Interviewer: The target is the heat shock protein Hsp20 from Lewinellaceae: MRHHKHRGEGRHHRGPGRRHRGHGRPPHGPRRPKHNVPVNILETETGFEARVFCIGFTKENVKINIVDDMLYISGTRTPVDEYPDFLLQEYPIKSFERWFQLSEKVDQQAVTAAFEDGVLVITAPKVAGAVRPEREITIE

The starting nanobody, numbered sequentially along its chain: QVQLVESGGGLVQAEGSLRLSCLVSGDVDDLIIMGWYRQAPGKQREFVARITFLDTTAYADSVRGRFTISKDNSKKTLYLQMGSLQPEDTAVYYCRLEDGREYWGQGTQVTVSS

Predicted starting complex, target first:
């Protein structure tokens, strides 16, 4: 149990990874646990696209659900009795969940998804009336 | 055939406590998202609490700090521990399961007297 060198004596940081605390938090909310895979979301003229980076999952063990106005994404890892002794493990072998509030502009019945190369791509089109027409205003 | 059956409702005095249960039966493998909703007479049904696959919880502002949602996956049972009950909590409470399809129970009445 050596104090400053490694996982051993003198260490007091055996708590969870990140804590959700006030003024030190990122502008986009609390930091996520590392097992909750990263997500990129963009808005386009006609909708929204989310990319969920979930390498190691298959299409069959990833689910998408919509509950009220929440888009919920989950992935399941089957527990195993024995894991390898990793020399380094930065990617946890664990289930994940992510959720996002859907804009009122989203046509929830038209949400689709595709899974390719460990990335789940979710497309959430806007309802037709949410696309703003451009119009030149005549000044008299 | 998936069924949700609520129990544990009843009449209780203000500041009292009650524990609701919701038993899930039938062919369901995962309890992805479960929640409690309530409907008072003449009002729309409103969200109360939700618990996710990985046990993340959410609460309506009106019940935060007083109610606790939990589940027991081995018993396929959802719970709502309700404390510091007020007359405004009087409603029919419904259990909901979302697992690719939406399932609702028939509801259990909670009445809080002043």
């Amino acid at each position: 149990m050596r104090h400053h060198k490694h996982r051993g004596e003198g260490r007091h940081h055996r708590g969870p990874g990140r804590r959700h605390r006030g003024h030190g938090r990122p502008p986009h909310g609390p930091r996520r646990p590392k097992h909750n895979v990263p997500v990129n979301i963009l808005e386009t003229e006609t909708g929204f696209e989310a990319r969920v980076f979930c390498i190691g999952f298959t299409k069959e063990n990833v689910k998408i659900n919509i509950v009220d106005d929440m888009l919920y994404i989950s992935g399941t890892r089957t527990p195993v009795d024995e894991y390898p002794d990793f020399l380094l493990q930065e990617y946890p072998i664990k289930s994940f969940e992510r959720w996002f509030q859907l804009s009122e502009k989203v046509d929830q019945q038209a949400v689709t998804a595709a899974f390719e190369d460990g990335v789940l791509v979710i497309t959430a089109p806007k309802v037709a009336g949410a696309v703003r027409p451009e119009r030149e205003i005549t000044i008299e | 055939q998936v069924q949700l059956v609520e129990s544990g409702g009843g009449l209780v005095q203000a500041e009292g406590s009650l524990r609701l249960s919701c038993l899930v039966s039938g062919d369901v493998d995962d309890l992805i998202i479960m929640g409690w909703y309530r409907q008072a007479p003449g009002k729309q049904r409103e969200f109360v609490a939700r618990i996710t696959f990985l046990d993340t919880t959410a609460y309506a502002d009106s019940v935060r700090g007083r109610f606790t949602i939990s589940k027991d996956n081995s018993k396929k049972t959802l719970y709502l521990q309700m404390g510091s009950l007020q007359p405004e909590d009087t409603a029919v409470y419904y259990c909901r399961l979302e697992d690719g399809r939406e399932y609702w129970g028939q509801g259990t009445q909670v009445t809080v007297s002043s």

Designer: All structures and effects on binding here are computed estimates, untested by experiment.

Interviewer: What happens with I32V/F53Y, in the binder's CDR1 and CDR2?

Designer: Computed binding goes down sharply. I32 lay against target K63 and Y72, and F53 against T76. Valine is shorter and tyrosine adds a hydroxyl, but without a reliable pose I can't tell which matters.

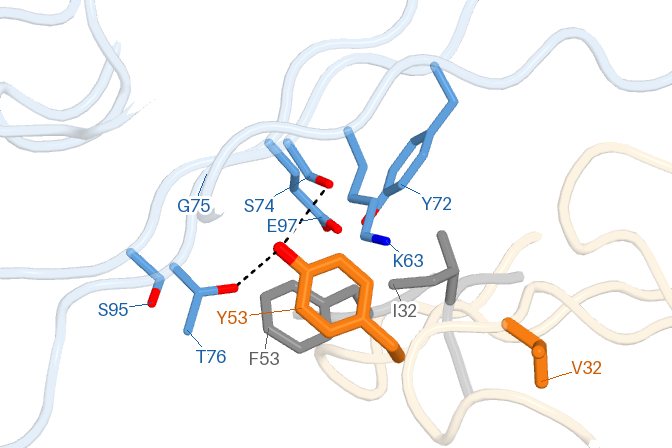
F53Y/I32V near target K63, Y72 and T76, with old side chains gray, new ones orange and target residues blue. Throughout, dashed lines are the polar contacts of just the one model drawn; the discussion ignores those that don't recur across predictions.

Interviewer: And T52R/F53K, both in CDR2?

Designer: It is predicted to bind much worse, with no dependable pose. T52 touched target Y72 and hydrogen-bonded to E97. Long, charged side chains may fit poorly where threonine and phenylalanine sat.

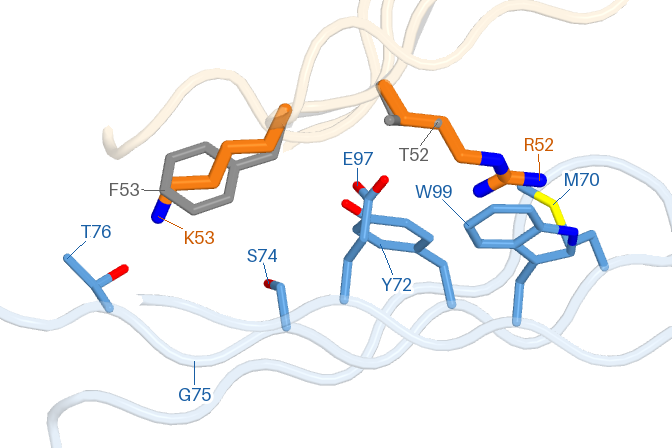
T52R/F53K overlaid on the earlier pose, near target Y72, T76 and E97.

Interviewer: What about T52I with R96Q in CDR3?

Designer: Computed binding drops steeply, and the placement is uncertain. Isoleucine lacks the hydroxyl for target E97, and glutamine lacks the charge behind R96's salt bridge to target D68. Either loss could matter.

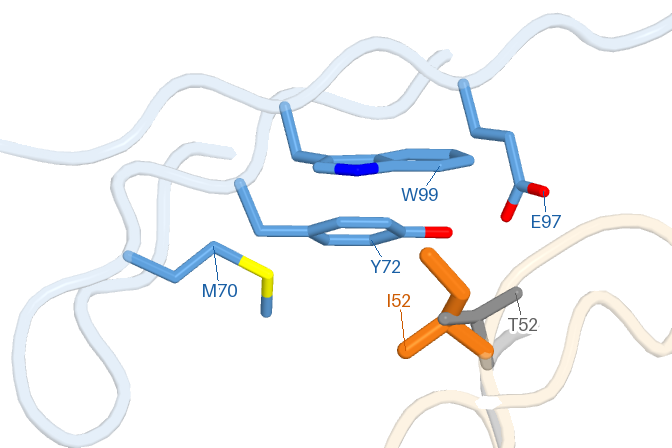
T52I overlaid on the earlier pose, near target Y72 and E97.

Interviewer: How does R96S/G100T fare in CDR3?

Designer: It is predicted to bind far worse, again without a trustworthy pose. Serine cannot form the salt bridge to target D68. G100's backbone hydrogen-bonded to target N65, an arrangement that a branched side chain might disturb.

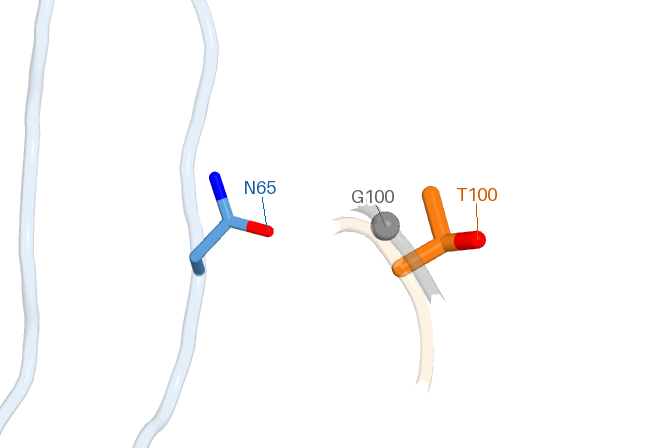
G100T overlaid on the earlier pose, beside target N65.

Interviewer: And D29S/I33V in CDR1?

Designer: Computed binding goes up, making this the working design. D29 had no steady contact, whereas S29 hydrogen-bonds to target K63. V33 keeps isoleucine's contacts with target V67 and Y72. The pose also shifts: binder L31 settles against target V62 and K63 and gains a backbone hydrogen bond to N65, while binder I32 loses its contacts and L54 its backbone bond to target E97. The gain may reflect this whole rearrangement.

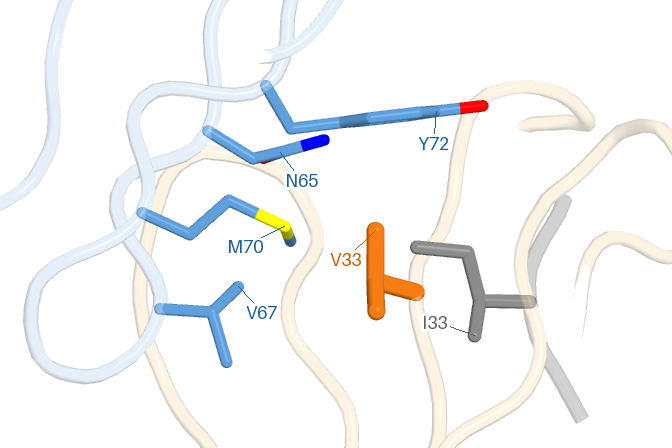
I33V near target V67 and Y72.

Interviewer: What does T52D/T56D/G100R do?

Designer: It is predicted to bind much worse than the working design, and no clear pose emerges. Both CDR2 threonines hydrogen-bonded to target E97, which would probably repel aspartates. Arginine also adds bulk where glycine's backbone met target N65.

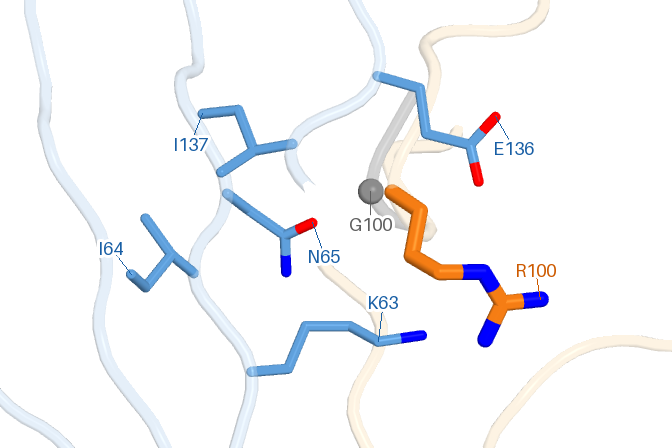
G100R overlaid on the earlier pose, near target K63, I64 and N65.

Interviewer: How about V33I with E98Q in CDR3?

Designer: This is predicted to bind better and becomes the working design. The restored isoleucine touches target N65 and Y72, rather than V67 and Y72. Q98 keeps glutamate's contacts with target N65 and V67 and adds a hydrogen bond to the I66 backbone, plausibly because an amide can donate one. That may outweigh losing binder L31's bond to N65 and binder R96's contact with V67.

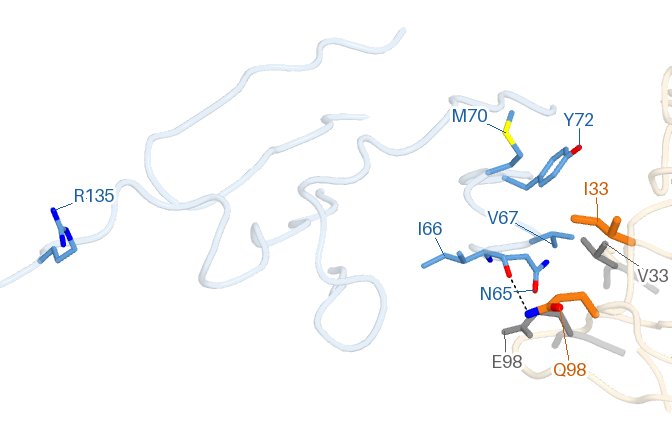
V33I/E98Q near target N65, I66, V67 and Y72.

Interviewer: And R50W/A58K in CDR2, together with Q98W?

Designer: Computed binding goes up, and all three changes carry forward. R50 only grazed target V67, D68 and M70, while W50 rests against M70, a good hydrophobic partner for its ring. W98 retains the contacts with target N65 and V67 and the bond to the I66 backbone. Position 58 has no steady contact before or after. The tryptophans seem the likelier contributors, though neither is isolated.

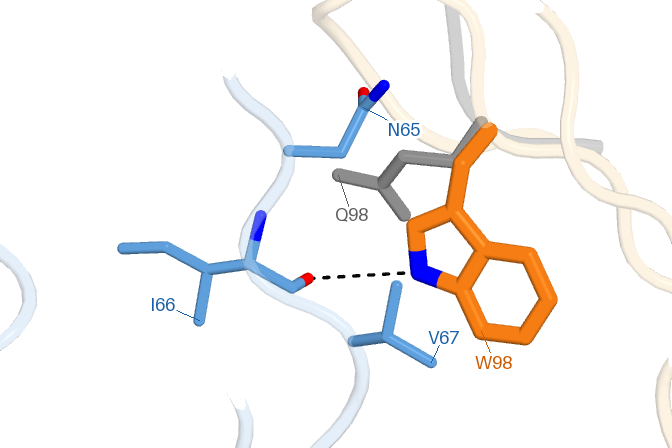
Q98W beside target N65, I66 and V67.

Interviewer: What comes of L31H in CDR1 with D99L in CDR3?

Designer: Computed binding falls a long way. L31 covered target V62, K63 and S74 through T76. Histidine gives up V62 but hydrogen-bonds to S74 and T76. Leucine at 99 loses the salt bridge to target K63. The pose shifts, and binder W98 loses its contact with N65 and its bond to I66. The new hydrogen bonds apparently don't compensate.

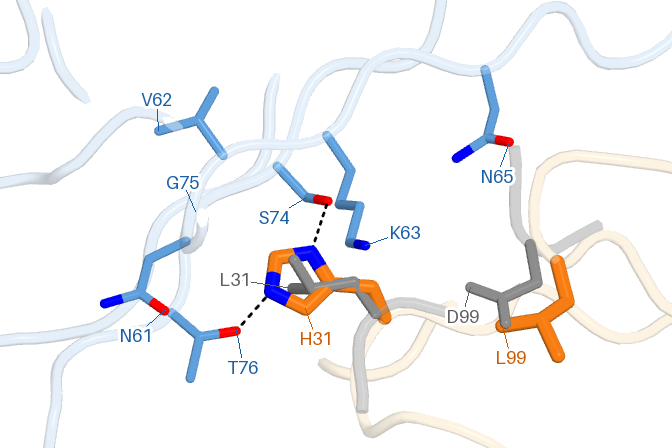
L31H/D99L near target V62, K63, S74 and T76.

Interviewer: And L54D in CDR2 with R96L?

Designer: It is predicted to bind far worse, with no convincing pose. L54 lay along target S95, F96 and E97, so aspartate could bring like charges together. Leucine at 96 cannot pair with target D68.

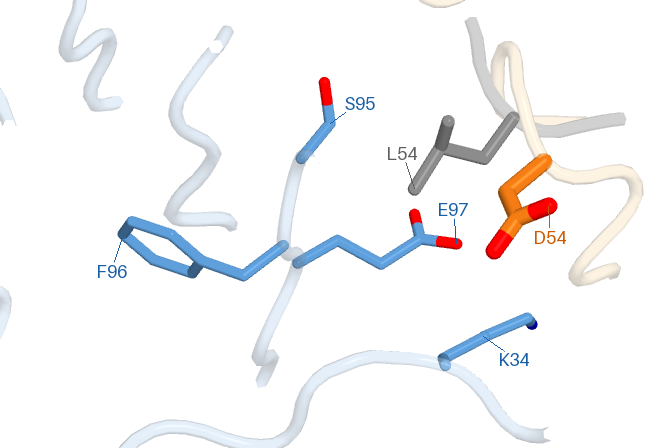
L54D near target S95, F96 and E97.

Interviewer: What about L31I/R96H?

Designer: Computed binding goes down heavily. Neither new residue holds a steady contact, so L31's packing and the salt bridge to target D68 both vanish. Binder framework residue Y37 also lets go of D68, and W98 loses its I66 bond while picking up target K63 and I64. Isoleucine's earlier branching may fit poorly, and histidine is shorter than arginine and mostly uncharged.

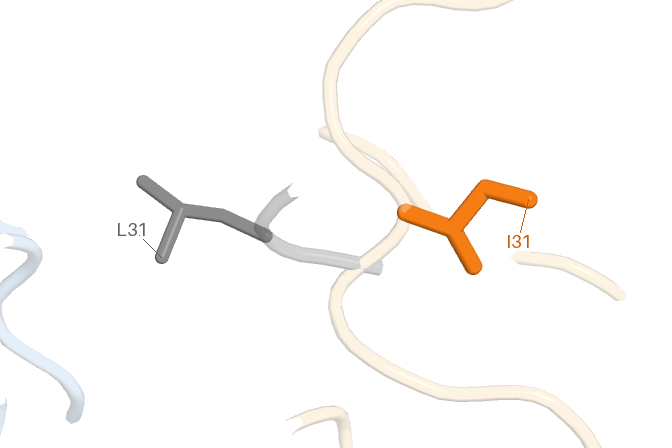
L31I with the old binder overlaid on the new pose and no target residue close enough to draw.

Interviewer: How does S29L/T52Y do?

Designer: It is predicted to bind much worse, and its position is unresolved. Leucine cannot make serine's hydrogen bond to target K63. Tyrosine has a hydroxyl, but probably holds it too far out to replace threonine's at target E97.

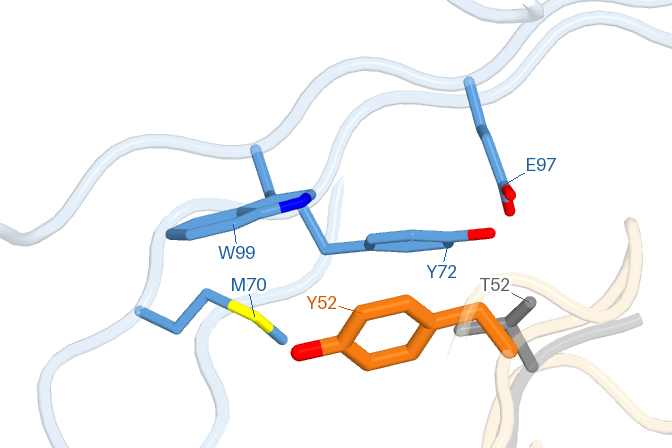
T52Y near target Y72 and E97.

Interviewer: And L31H/T56S/D99L?

Designer: Computed binding is far below the working design's. S56 preserves threonine's hydrogen bond to target E97 and contact with W99. As before, H31 trades target V62 for bonds to S74 and T76, L99 loses the K63 salt bridge, and W98 loses its I66 bond. The L31H/D99L pair is the likelier cause, since it gives a large drop without T56S too.

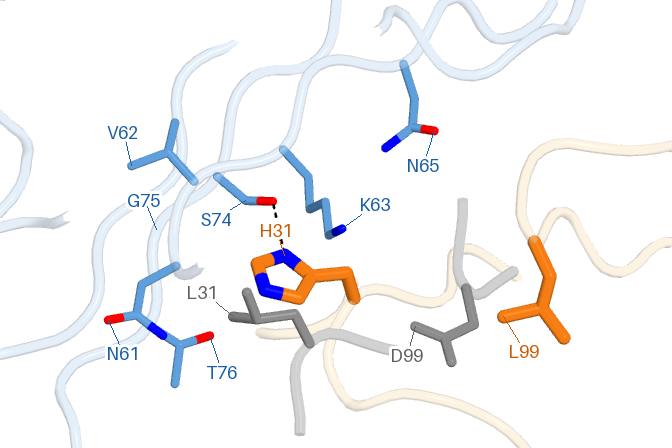
L31H/D99L near target V62, K63, S74 and T76.

Interviewer: What happens with T52W/L54V?

Designer: Computed binding drops sharply, leaving no reliable pose. Tryptophan may crowd the spot where T52 met target Y72 and E97, while valine has less reach than leucine toward target S95 and F96.

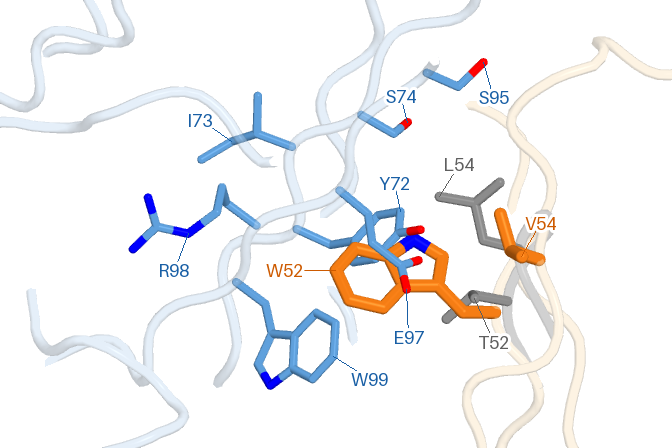
T52W/L54V overlaid on the earlier pose, near target Y72, S95 and E97.

Interviewer: And I33T/F53L?

Designer: It is predicted to bind far worse. I33 packed against target N65 and Y72, but the smaller, polar threonine only brushes Y72. F53, by now against target S74 and S95, gives way to a leucine with just a backbone hydrogen bond to Y72. Binder L54 regains its backbone bond to target E97, while T52 loses packing there. Reduced packing plausibly explains the drop.

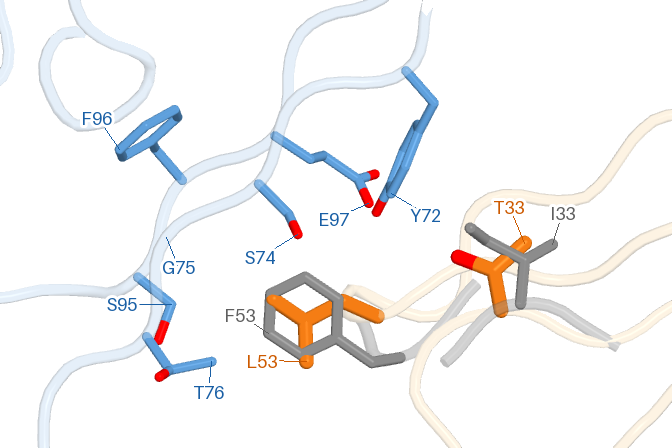
F53L/I33T near target Y72, S74 and S95.

Interviewer: What about L31I/T56E?

Designer: Computed binding goes down a great deal. I31 again has no steady contact. E56 forms a salt bridge with target K34, but replaces threonine's hydrogen bond to E97 with a nearby like charge. The pose shifts, and despite new contacts such as binder R96 with target E134, W98 loses its I66 bond and D99 its K63 salt bridge.

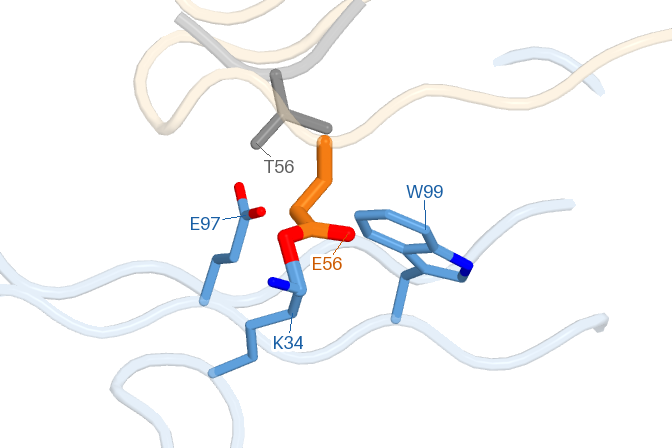
T56E near target K34, E97 and W99.

Interviewer: Which design is best overall?

Designer: The one carrying D29S/R50W/A58K/E98W, with isoleucine restored at 33. It is predicted to bind far better than the start, with a confidently modeled interface: QVQLVESGGGLVQAEGSLRLSCLVSGDVSDLIIMGWYRQAPGKQREFVAWITFLDTTKYADSVRGRFTISKDNSKKTLYLQMGSLQPEDTAVYYCRLWDGREYWGQGTQVTVSS

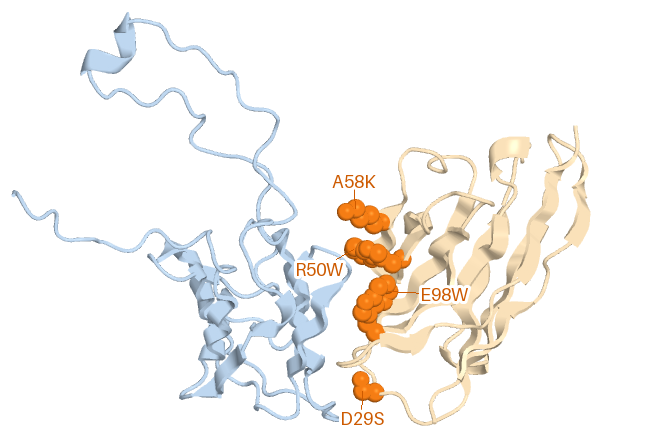
The final complex, target pale blue and binder pale orange, with side chains that differ from the start as orange spheres.

Interviewer: What does this target want from a binder?

Designer: The predictions favor hydrophobic packing along its strands, held by polar anchors, though changes made in combination leave individual roles inferred. Target K63 takes a hydrogen bond from binder S29 and a salt bridge from D99. Target D68 pairs with binder R96 and Y37. Target E97 suits small hydroxyl side chains at binder 52 and 56, and target N65 meets the backbone of binder G100.

For packing, they favor binder L31 against target V62 and S74 through T76, I33 against Y72, W50 against M70, F53 and L54 around S95, and W98 across N65 and V67, bonded to the I66 backbone.

They argue against acidic residues near target E97, bulk at binder 52 or 100, removing the charges at 96 or 99, and trading the packing at 31, 33 or 53 for polar contacts.